# A minibinder on the surface of a fructose-specific IIA protein

The binder covers a surface made of helices and neighboring loops, where leucine and methionine side chains lie among charged and polar groups. This surface belongs to the fructose-specific IIA component of the phosphotransferase system (PTS) from Lactobacillales. All structures and binding outcomes here come from computation, and none has been measured.

Target sequence: MIDKNLIRVDVDMPLKKDVFAYLAGLVVENGYADDTDQVYKSLLSREEEGTTGMMDGFAIPHAKSQAVIKPGITVLKLKNGVEWESMDGKLIDSVIALFIPETEVGSTHLTYLSKIARILMKNDFKNYFKEAHEIEEIETVFNKYLEL

Starting binder, 81 residues: SEEDKAKAREIIEELVEEADGLTHDQAKAAFAIAYNAFIAAGGRAAEPSNPFMKESYEKLSKGEAKLKDLLKELLEKLDKL

Folding the sequences together gives this model.
């Protein structure tokens, strides 16, 4: 079940790094992490290993960090497309980010990542998500398609 | 870690089993899933411009490579981590 306090719409950021800083602040503000700078650096470090920009305007940035207190999924709808060096070359306007504590066992980060990424294989999810404009609509779409 | 490599292998092997039933768009998404699992298990695309992952995605998009072959190549890379 997704936390609507981690959903934001009409987010206007010029650069990928600004989106990462925003995400880090959001998860700390809402009690999912306790060190904004450490979360931000973890997002940057993961991105340097290879783009998290997928296709059709979706990105799945993610971090496993000691600063993360409990697992969290954030969802951003960006007001303007952001360059992310995505796999299909398109700008990113839809961000689904995953935050996992270092203490999670059983490769939980891979399990969650796989589940998130698999819903992006579903055209009906992508269409409903792109049509949603309110936080409650986005929450509803995710609750229908993502089982954690 | 070895646990992460094993989980990534499970994820990618499941995609190998599904590959023949996927549409073209689904195949591109499946490759992206496998790529992210590989990175999460300790793999590296190395550089922001790492040509393997983008070249593989482009070949897949153009119909010049098969998803199953790319996934098996990724499994071989995973085994070498």
């Amino acid at each position: 079940m997704i936390d609507k306090n981690l959903i934001r719409v009409d987010v206007d950021m010029p650069l990928k790094k600004d989106v990462f800083a925003y995400l880090a602040g959001l998860v700390v503000e809402n009690g999912y992490a306790d060190d904004t700078d450490q979360v931000y650096k973890s997002l940057l470090s993961r991105e340097e290993e290879g783009t998290t920009g997928m296709m059709d305007g979706f990105a799945i940035p993610h971090a496993k960090s000691q600063a993360v207190i409990k697992p969290g999924i954030t969802v951003l709808k960006l007001k303007n497309g952001v360059e992310w060096e995505s796999m299909d070359g398109k700008l990113i306007d839809s961000v689904i980010a995953l935050f996992i504590p270092e203490t999670e066992v059983g490769s939980t980060h891979l399990t969650y990542l796989s589940k998130i990424a698999r819903i992006l294989m579903k055209n009906d999810f992508k269409n409903y998500f792109k049509e949603a404009h309110e936080i409650e609509e986005i929450e509803t779409v995710f609750n229908k398609y993502l089982e954690l | 870690s070895e646990e992460d490599k094993a989980k990534a292998r499970e994820i990618i092997e499941e995609l190998v089993e599904e590959a023949d039933g996927l549409t073209h768009d689904q195949a591109k998404a499946a490759f992206a899933i496998a790529y992210n699992a590989f990175i999460a298990a300790g793999g590296r695309a190395a550089e922001p411009s790492n040509p393997f992952m983008k070249e593989s995605y482009e070949k897949l998009s153009k119909g010049e490579a098969k998803l199953k072959d790319l996934l098996k190549e990724l499994l071989e890379k995973l085994d070498k981590l």

In the starting model, binder helix 1 runs along target residues S107 to R118. Helix 2 reaches from the target's M121 across to its R46 and E49, and helix 3 meets its E49 and M87. Mutations are always in the binder. Each design is compared with the parent sequence, the best one so far, which changes only when a design improves on it.

## Around the target's E49, R118 and M121

Does the R44→K variant bind the target more tightly than the parent sequence?

Prediction: No, computed binding is essentially unchanged. Arginine and lysine at this helix 3 position are both positive, and both only graze target E49. Binder D4 loses a backbone hydrogen bond to target S107, and binder N36 leaves target I60, at no evident cost.

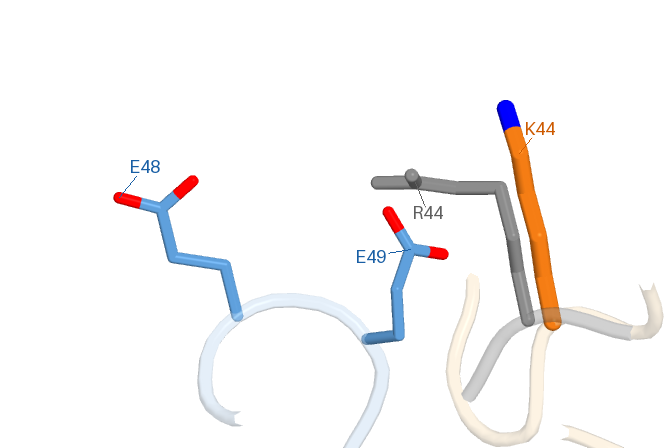
R44→K, with the old side chain in gray, the new one in orange and target E48 and E49 in blue. Only one of the repeated predictions is pictured each time, with dashes for its possible hydrogen bonds; only those that persist from model to model count as bonds in the text.

Is A46→R a neutral change as far as binding goes?

Prediction: Yes, neutral in the model. The alanine in helix 3 hardly reaches target E49, whereas arginine lies against target G50 and forms a salt bridge with target E85. An exposed ion pair may gain little over the same charges surrounded by water.

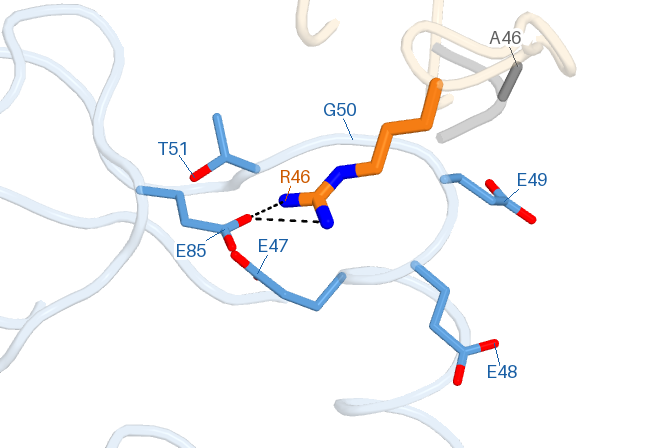
A46→R with the target's E47 to T51 stretch and E85.

Would dropping A29→S from the panel mean missing a better binder?

Prediction: No, it is expected to bind about the same. Alanine and serine both rest against target M121 from helix 2, and the added hydroxyl finds no hydrogen-bond partner on the target.

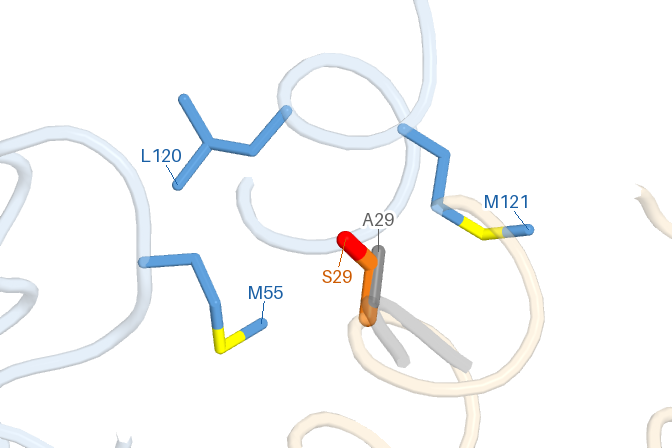
A29→S beside target M55, L120 and M121.

A quick check on E14→N: gain, loss or wash?

Prediction: A wash. This helix 1 residue only brushes target R118 as either glutamate or asparagine, so removing the negative charge breaks no salt bridge in this parent sequence.

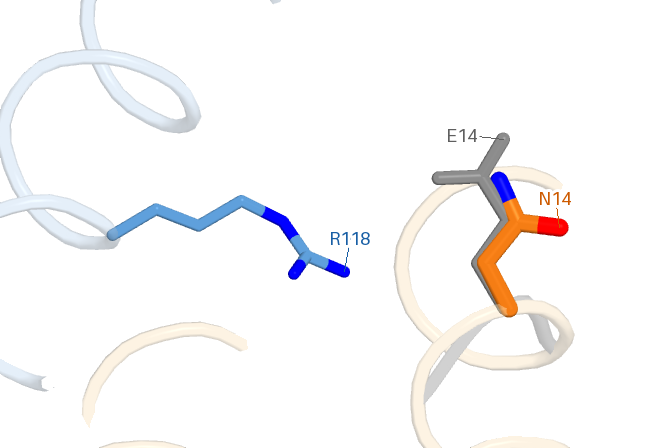
E14→N near target R118.

Does I39→V weaken or strengthen the binder's grip on the target?

Prediction: Neither, the modelled grip is essentially unchanged. Valine is one carbon shorter than isoleucine but keeps the helix 2 contacts with target R46 and E49. The nonpolar stems of such charged residues can partner a hydrophobic side chain.

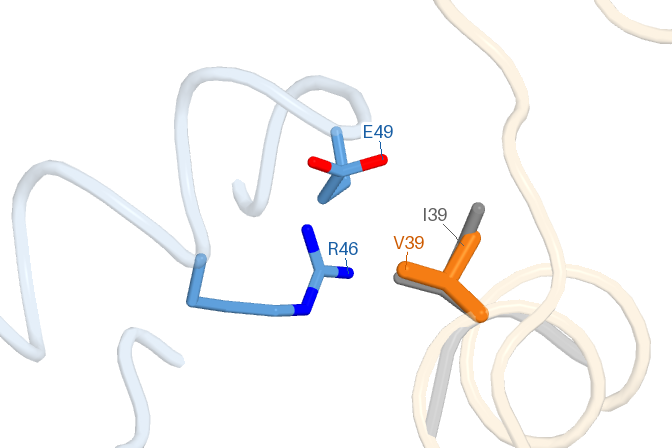
I39→V with target R46 and E49.

Does the L15→A variant bind more tightly than the parent sequence?

Prediction: No, computed binding is weaker. Both side chains make only glancing contact with target R118 from helix 1. Binder N36 loses its packing against target I60, but that also happens in neutral designs, so the contacts leave this result unexplained.

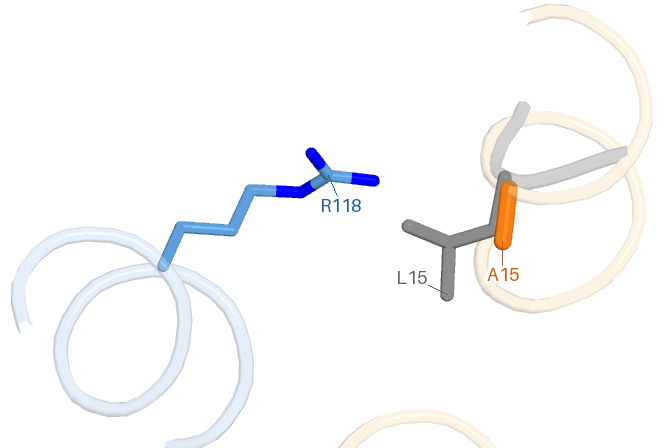
L15→A near target R118.

Is A29→K/K54→N neutral for binding?

Prediction: No, it is predicted to be detrimental. Lysine 29 keeps alanine's contact with target M121 and adds packing against the target's M55, a salt bridge to its D56 and a hydrogen bond to its L120 backbone. It also brings a positive charge close to target K126, while binder N36 loses contact with target I60 and L113. Position 54, in helix 3, has no steady target partner before or after. Repulsion may outweigh the new contacts, but either mutation could be responsible.

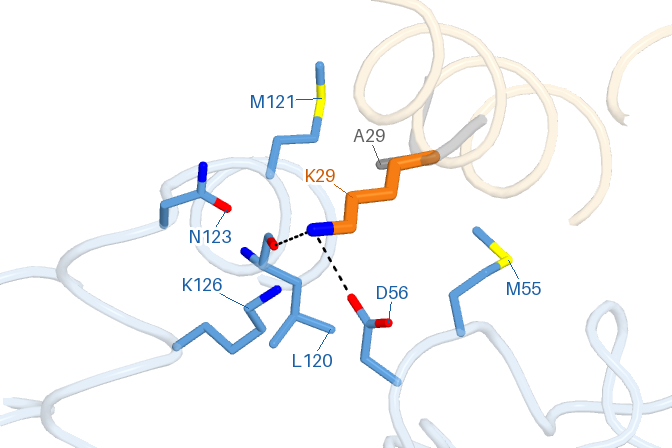
A29→K among target M55, D56, L120, M121, N123 and K126.

## Helix 2 against the target's L110 to M121 helix

Would leaving out A37→I mean missing a better binder?

Prediction: Yes, keep it, since it is expected to bind better. Alanine scarcely reaches target L110, while isoleucine packs against target L113 and S114. Backbone hydrogen bonds also appear from binder A40 to target H109 and from binder A46 to target E49, although some packing by binder K7, N36 and A40 is lost. The larger hydrophobic side chain probably fills space left open between the helices. A37→I joins the parent sequence.

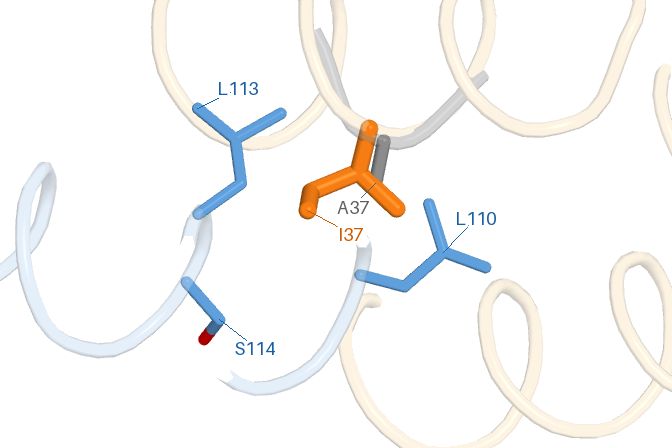
A37→I facing target L110, L113 and S114.

Is I33→G a gain, a loss or a wash?

Prediction: A gain in computed binding. Isoleucine lies against target A117, R118 and M121, whereas glycine only skims target M54 and A117. With that side chain gone, binder L15 and A30 both settle against target M121, though some contacts disappear, including a salt bridge from binder R44 to target E49. Glycine usually destabilizes a helix, but here less bulk may let its neighbors fit the target better. I33→G is carried forward with A37→I.

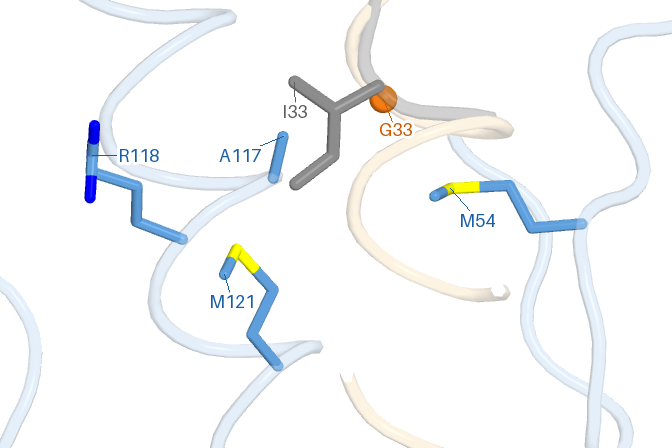
I33→G with target M54, A117, R118 and M121.

## Along helices 1 and 2

Does E3→T loosen or tighten the binder's hold?

Prediction: Neither, the modelled hold stays about the same. At the start of helix 1, glutamate touches target G106 and hydrogen-bonds to its backbone. Threonine keeps the packing and makes a backbone hydrogen bond with target S107 instead, apparently an even trade.

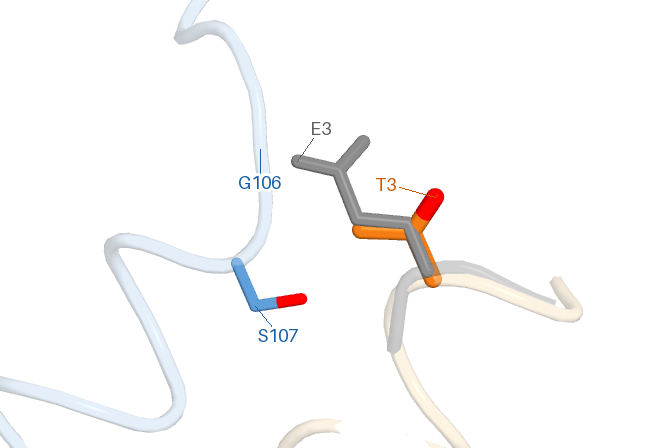
E3→T beside target G106 and S107.

Does the L15→E/N36→V variant bind more tightly than the parent sequence?

Prediction: No, computed binding is essentially unchanged. Glutamate 15 gives up leucine's contact with target M121 and only grazes target R118. Valine 36 stays against target I60 but leaves target H62, and its hydrogen bond to target R46 involves the backbone. Binder E3 and D4 gain backbone hydrogen bonds to target S107. Both mutations may be harmless here, or their effects may cancel.

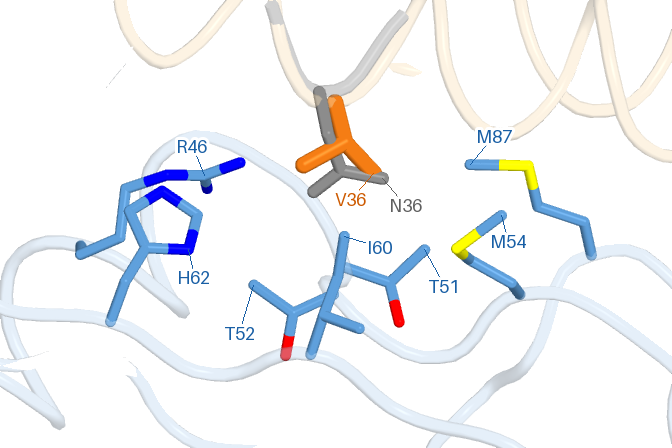
N36→V among target R46, T51, T52, M54, I60, H62 and M87.

As far as binding goes, is D4→I neutral?

Prediction: Yes, neutral in the model. Aspartate hydrogen-bonds to target S107 and touches target L110. Isoleucine gives up both and lies against target G106, which binder E3 no longer packs against. The aspartate's contacts seem dispensable.

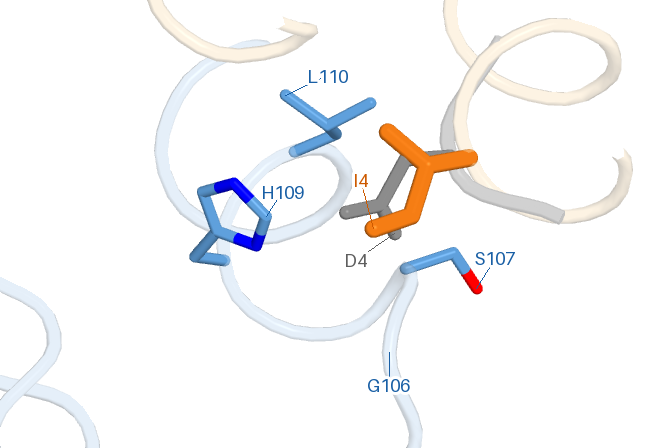
D4→I with target G106, S107, H109 and L110.

If D4→G is dropped from the panel, is a better binder missed?

Prediction: No, it is expected to bind about the same. Glycine also loses the hydrogen bond to target S107 and keeps only faint contact with target G106 and L110. Binder E3 shifts its packing to target V105, and binder K7 regains target T111. With both a bulky and a minimal replacement tolerated, position 4 appears undemanding.

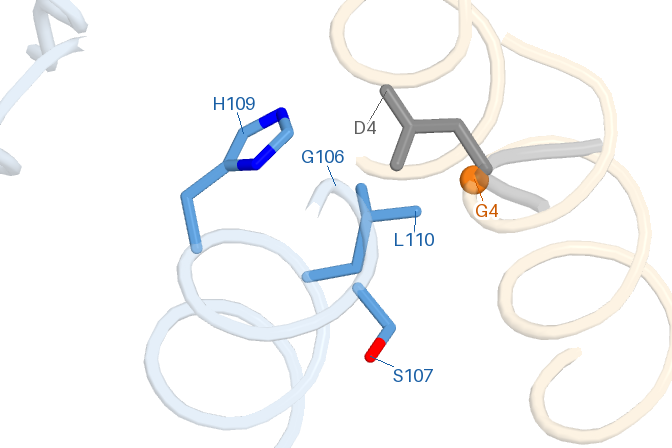
D4→G near target G106, S107, H109 and L110.

A quick check on I39→M: gain, loss or wash?

Prediction: A wash. Flexible methionine meets target R46 and E49 just as branched isoleucine and valine do, suggesting that the exact shape of this hydrophobic side chain matters little.

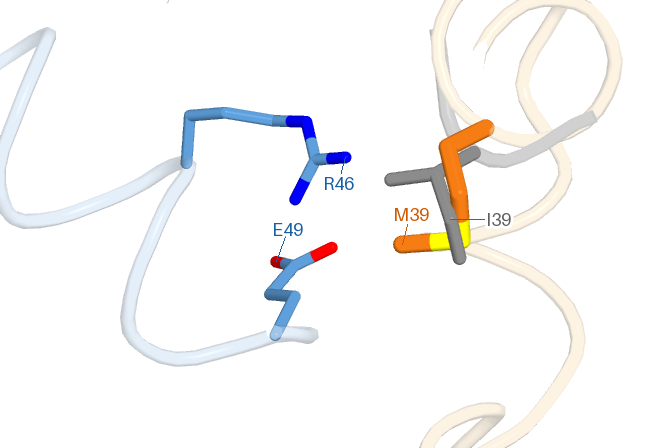
I39→M beside target R46 and E49.

Does A8→Y weaken or strengthen the grip on the target?

Prediction: It weakens the modelled grip. Despite its size, tyrosine makes only the same marginal contact with target L110 as alanine, and binder A41 gains packing there. These contacts do not explain the loss, though a large ring on helix 1 could crowd the binder's own fold.

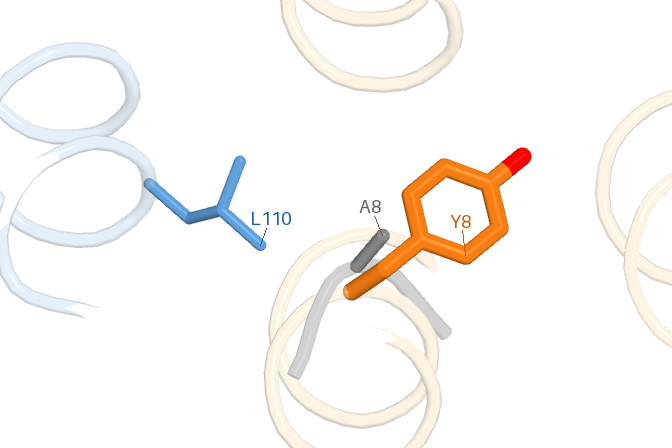
A8→Y near target L110.

## The faces toward the target's M121, M87 and E49

Does the L22→I variant bind more tightly than the parent sequence?

Prediction: No, computed binding hardly moves. Leucine, in the loop between helices 1 and 2, rests on target M121, and its isomer only brushes it. The other binder residues around that methionine may make the lighter contact affordable.

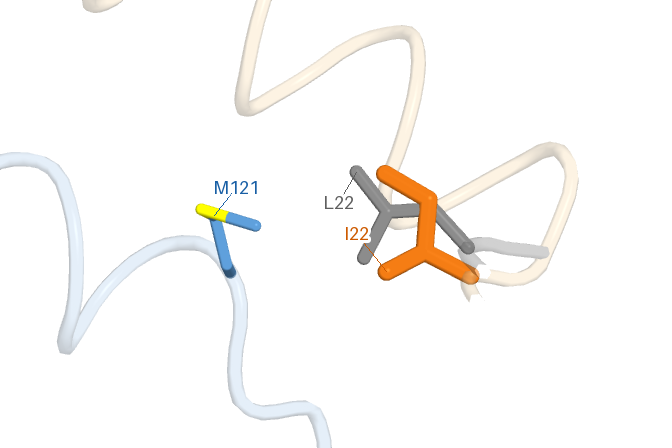
L22→I beside target M121.

Is Y35→A/E47→R a neutral change for binding?

Prediction: No, it is predicted to be beneficial. In helix 2, tyrosine packs against target G50 and M87 and hydrogen-bonds to the backbone of target T51, while alanine keeps just a slight touch on M87. In helix 3, glutamate 47 has no steady target partner, while arginine forms a salt bridge with target E48 and lies along target E49. Binder I39 also reaches target G50, and helix 1 regains contacts with target S107 and T111. A positive charge plausibly suits this acidic patch, but neither mutation is tried alone, so the credit belongs to the pair. Both enter the parent sequence.

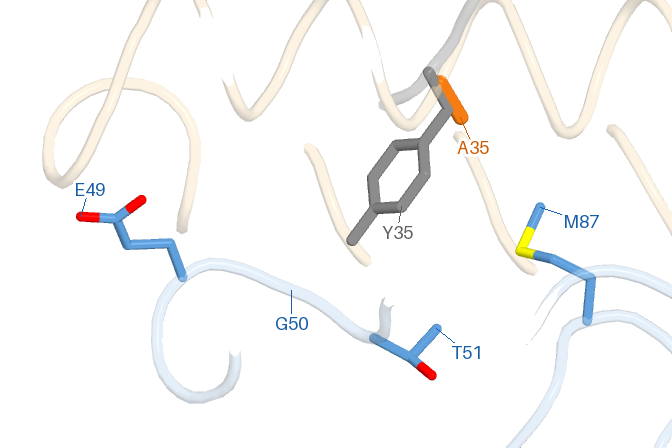
Y35→A with target E49, G50, T51 and M87.

Would setting aside K54→L mean missing a better binder?

Prediction: No, drop it, since computed binding declines. Lysine only skims target S86 and M87, and leucine packs against M87. However, binder R47 loses its packing against target E49, and binder N50 loses a hydrogen bond to that residue's backbone. The other design that replaces K54 also fares worse, so lysine may help position helix 3, although that design carries a second mutation.

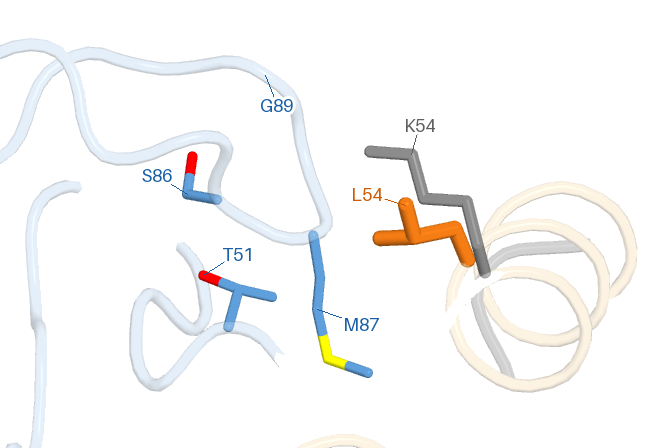
K54→L among target T51, S86, M87 and G89.

Is A29→M a gain, a loss or a wash?

Prediction: A wash. Methionine keeps alanine's contacts with target M55 and M121 and adds target M54 and L120. Binder Q26 gains a hydrogen bond to the backbone of target M121, and binder K28 meets target M55. The contacts do not reveal why this wider footprint brings no predicted benefit.

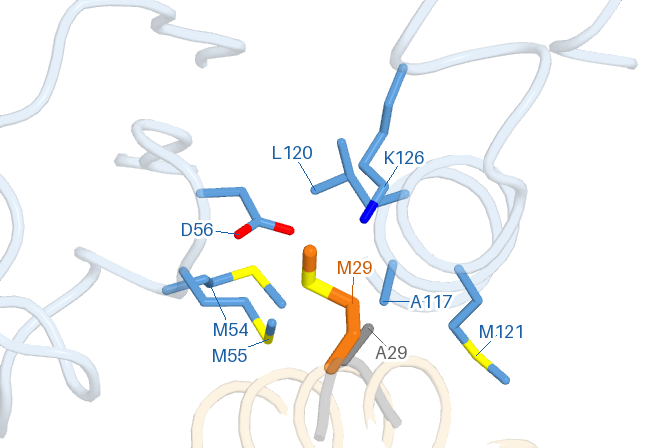
A29→M with target M54, M55, D56, A117, L120, M121 and K126.

## The whole interface

The best design carries I33→G/Y35→A/A37→I/E47→R. It is predicted to bind far better than the starting binder, and its interface is modelled with confidence.

Its sequence: SEEDKAKAREIIEELVEEADGLTHDQAKAAFAGAANIFIAAGGRAARPSNPFMKESYEKLSKGEAKLKDLLKELLEKLDKL

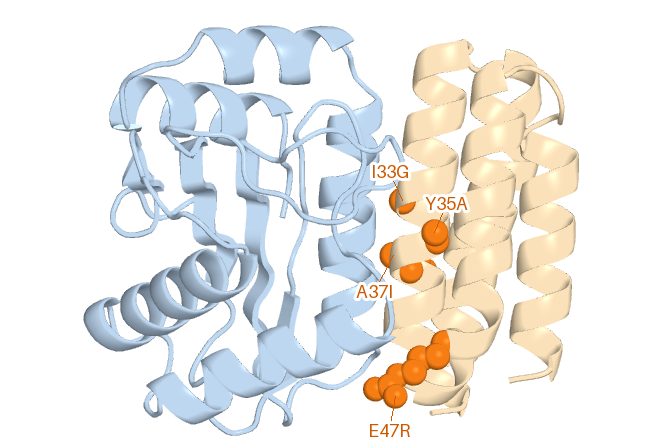
The whole final complex, with the target in pale blue, the binder in pale orange and side chains that differ from the start as orange spheres.

The predictions favor a close hydrophobic fit along the target helix from L110 to M121. That means isoleucine over alanine at binder position 37, against target L113 and S114, but glycine over isoleucine at 33, with binder L15, L22, A29 and A30 gathered around target M121. Binder K7 and I11 cover target L110, and binder E14 and E18 pair with target R118.

At the target's acidic E48 and E49, the predictions favor arginine at binder position 47 together with alanine at 35, alongside the hydrogen bond from binder N50. Binder N36 and I39 meet target R46, with valine or methionine serving about equally at 39, and the aromatic binder residues F31 and Y57 rest on target M87.

Binder positions 3 and 4 tolerate the replacements tried, and 29 accepts serine or methionine. The predictions argue against tyrosine at 8, alanine at 15, leucine at 54, and lysine at 29 combined with asparagine at 54. Added contacts alone are a poor reason to expect tighter binding to this target.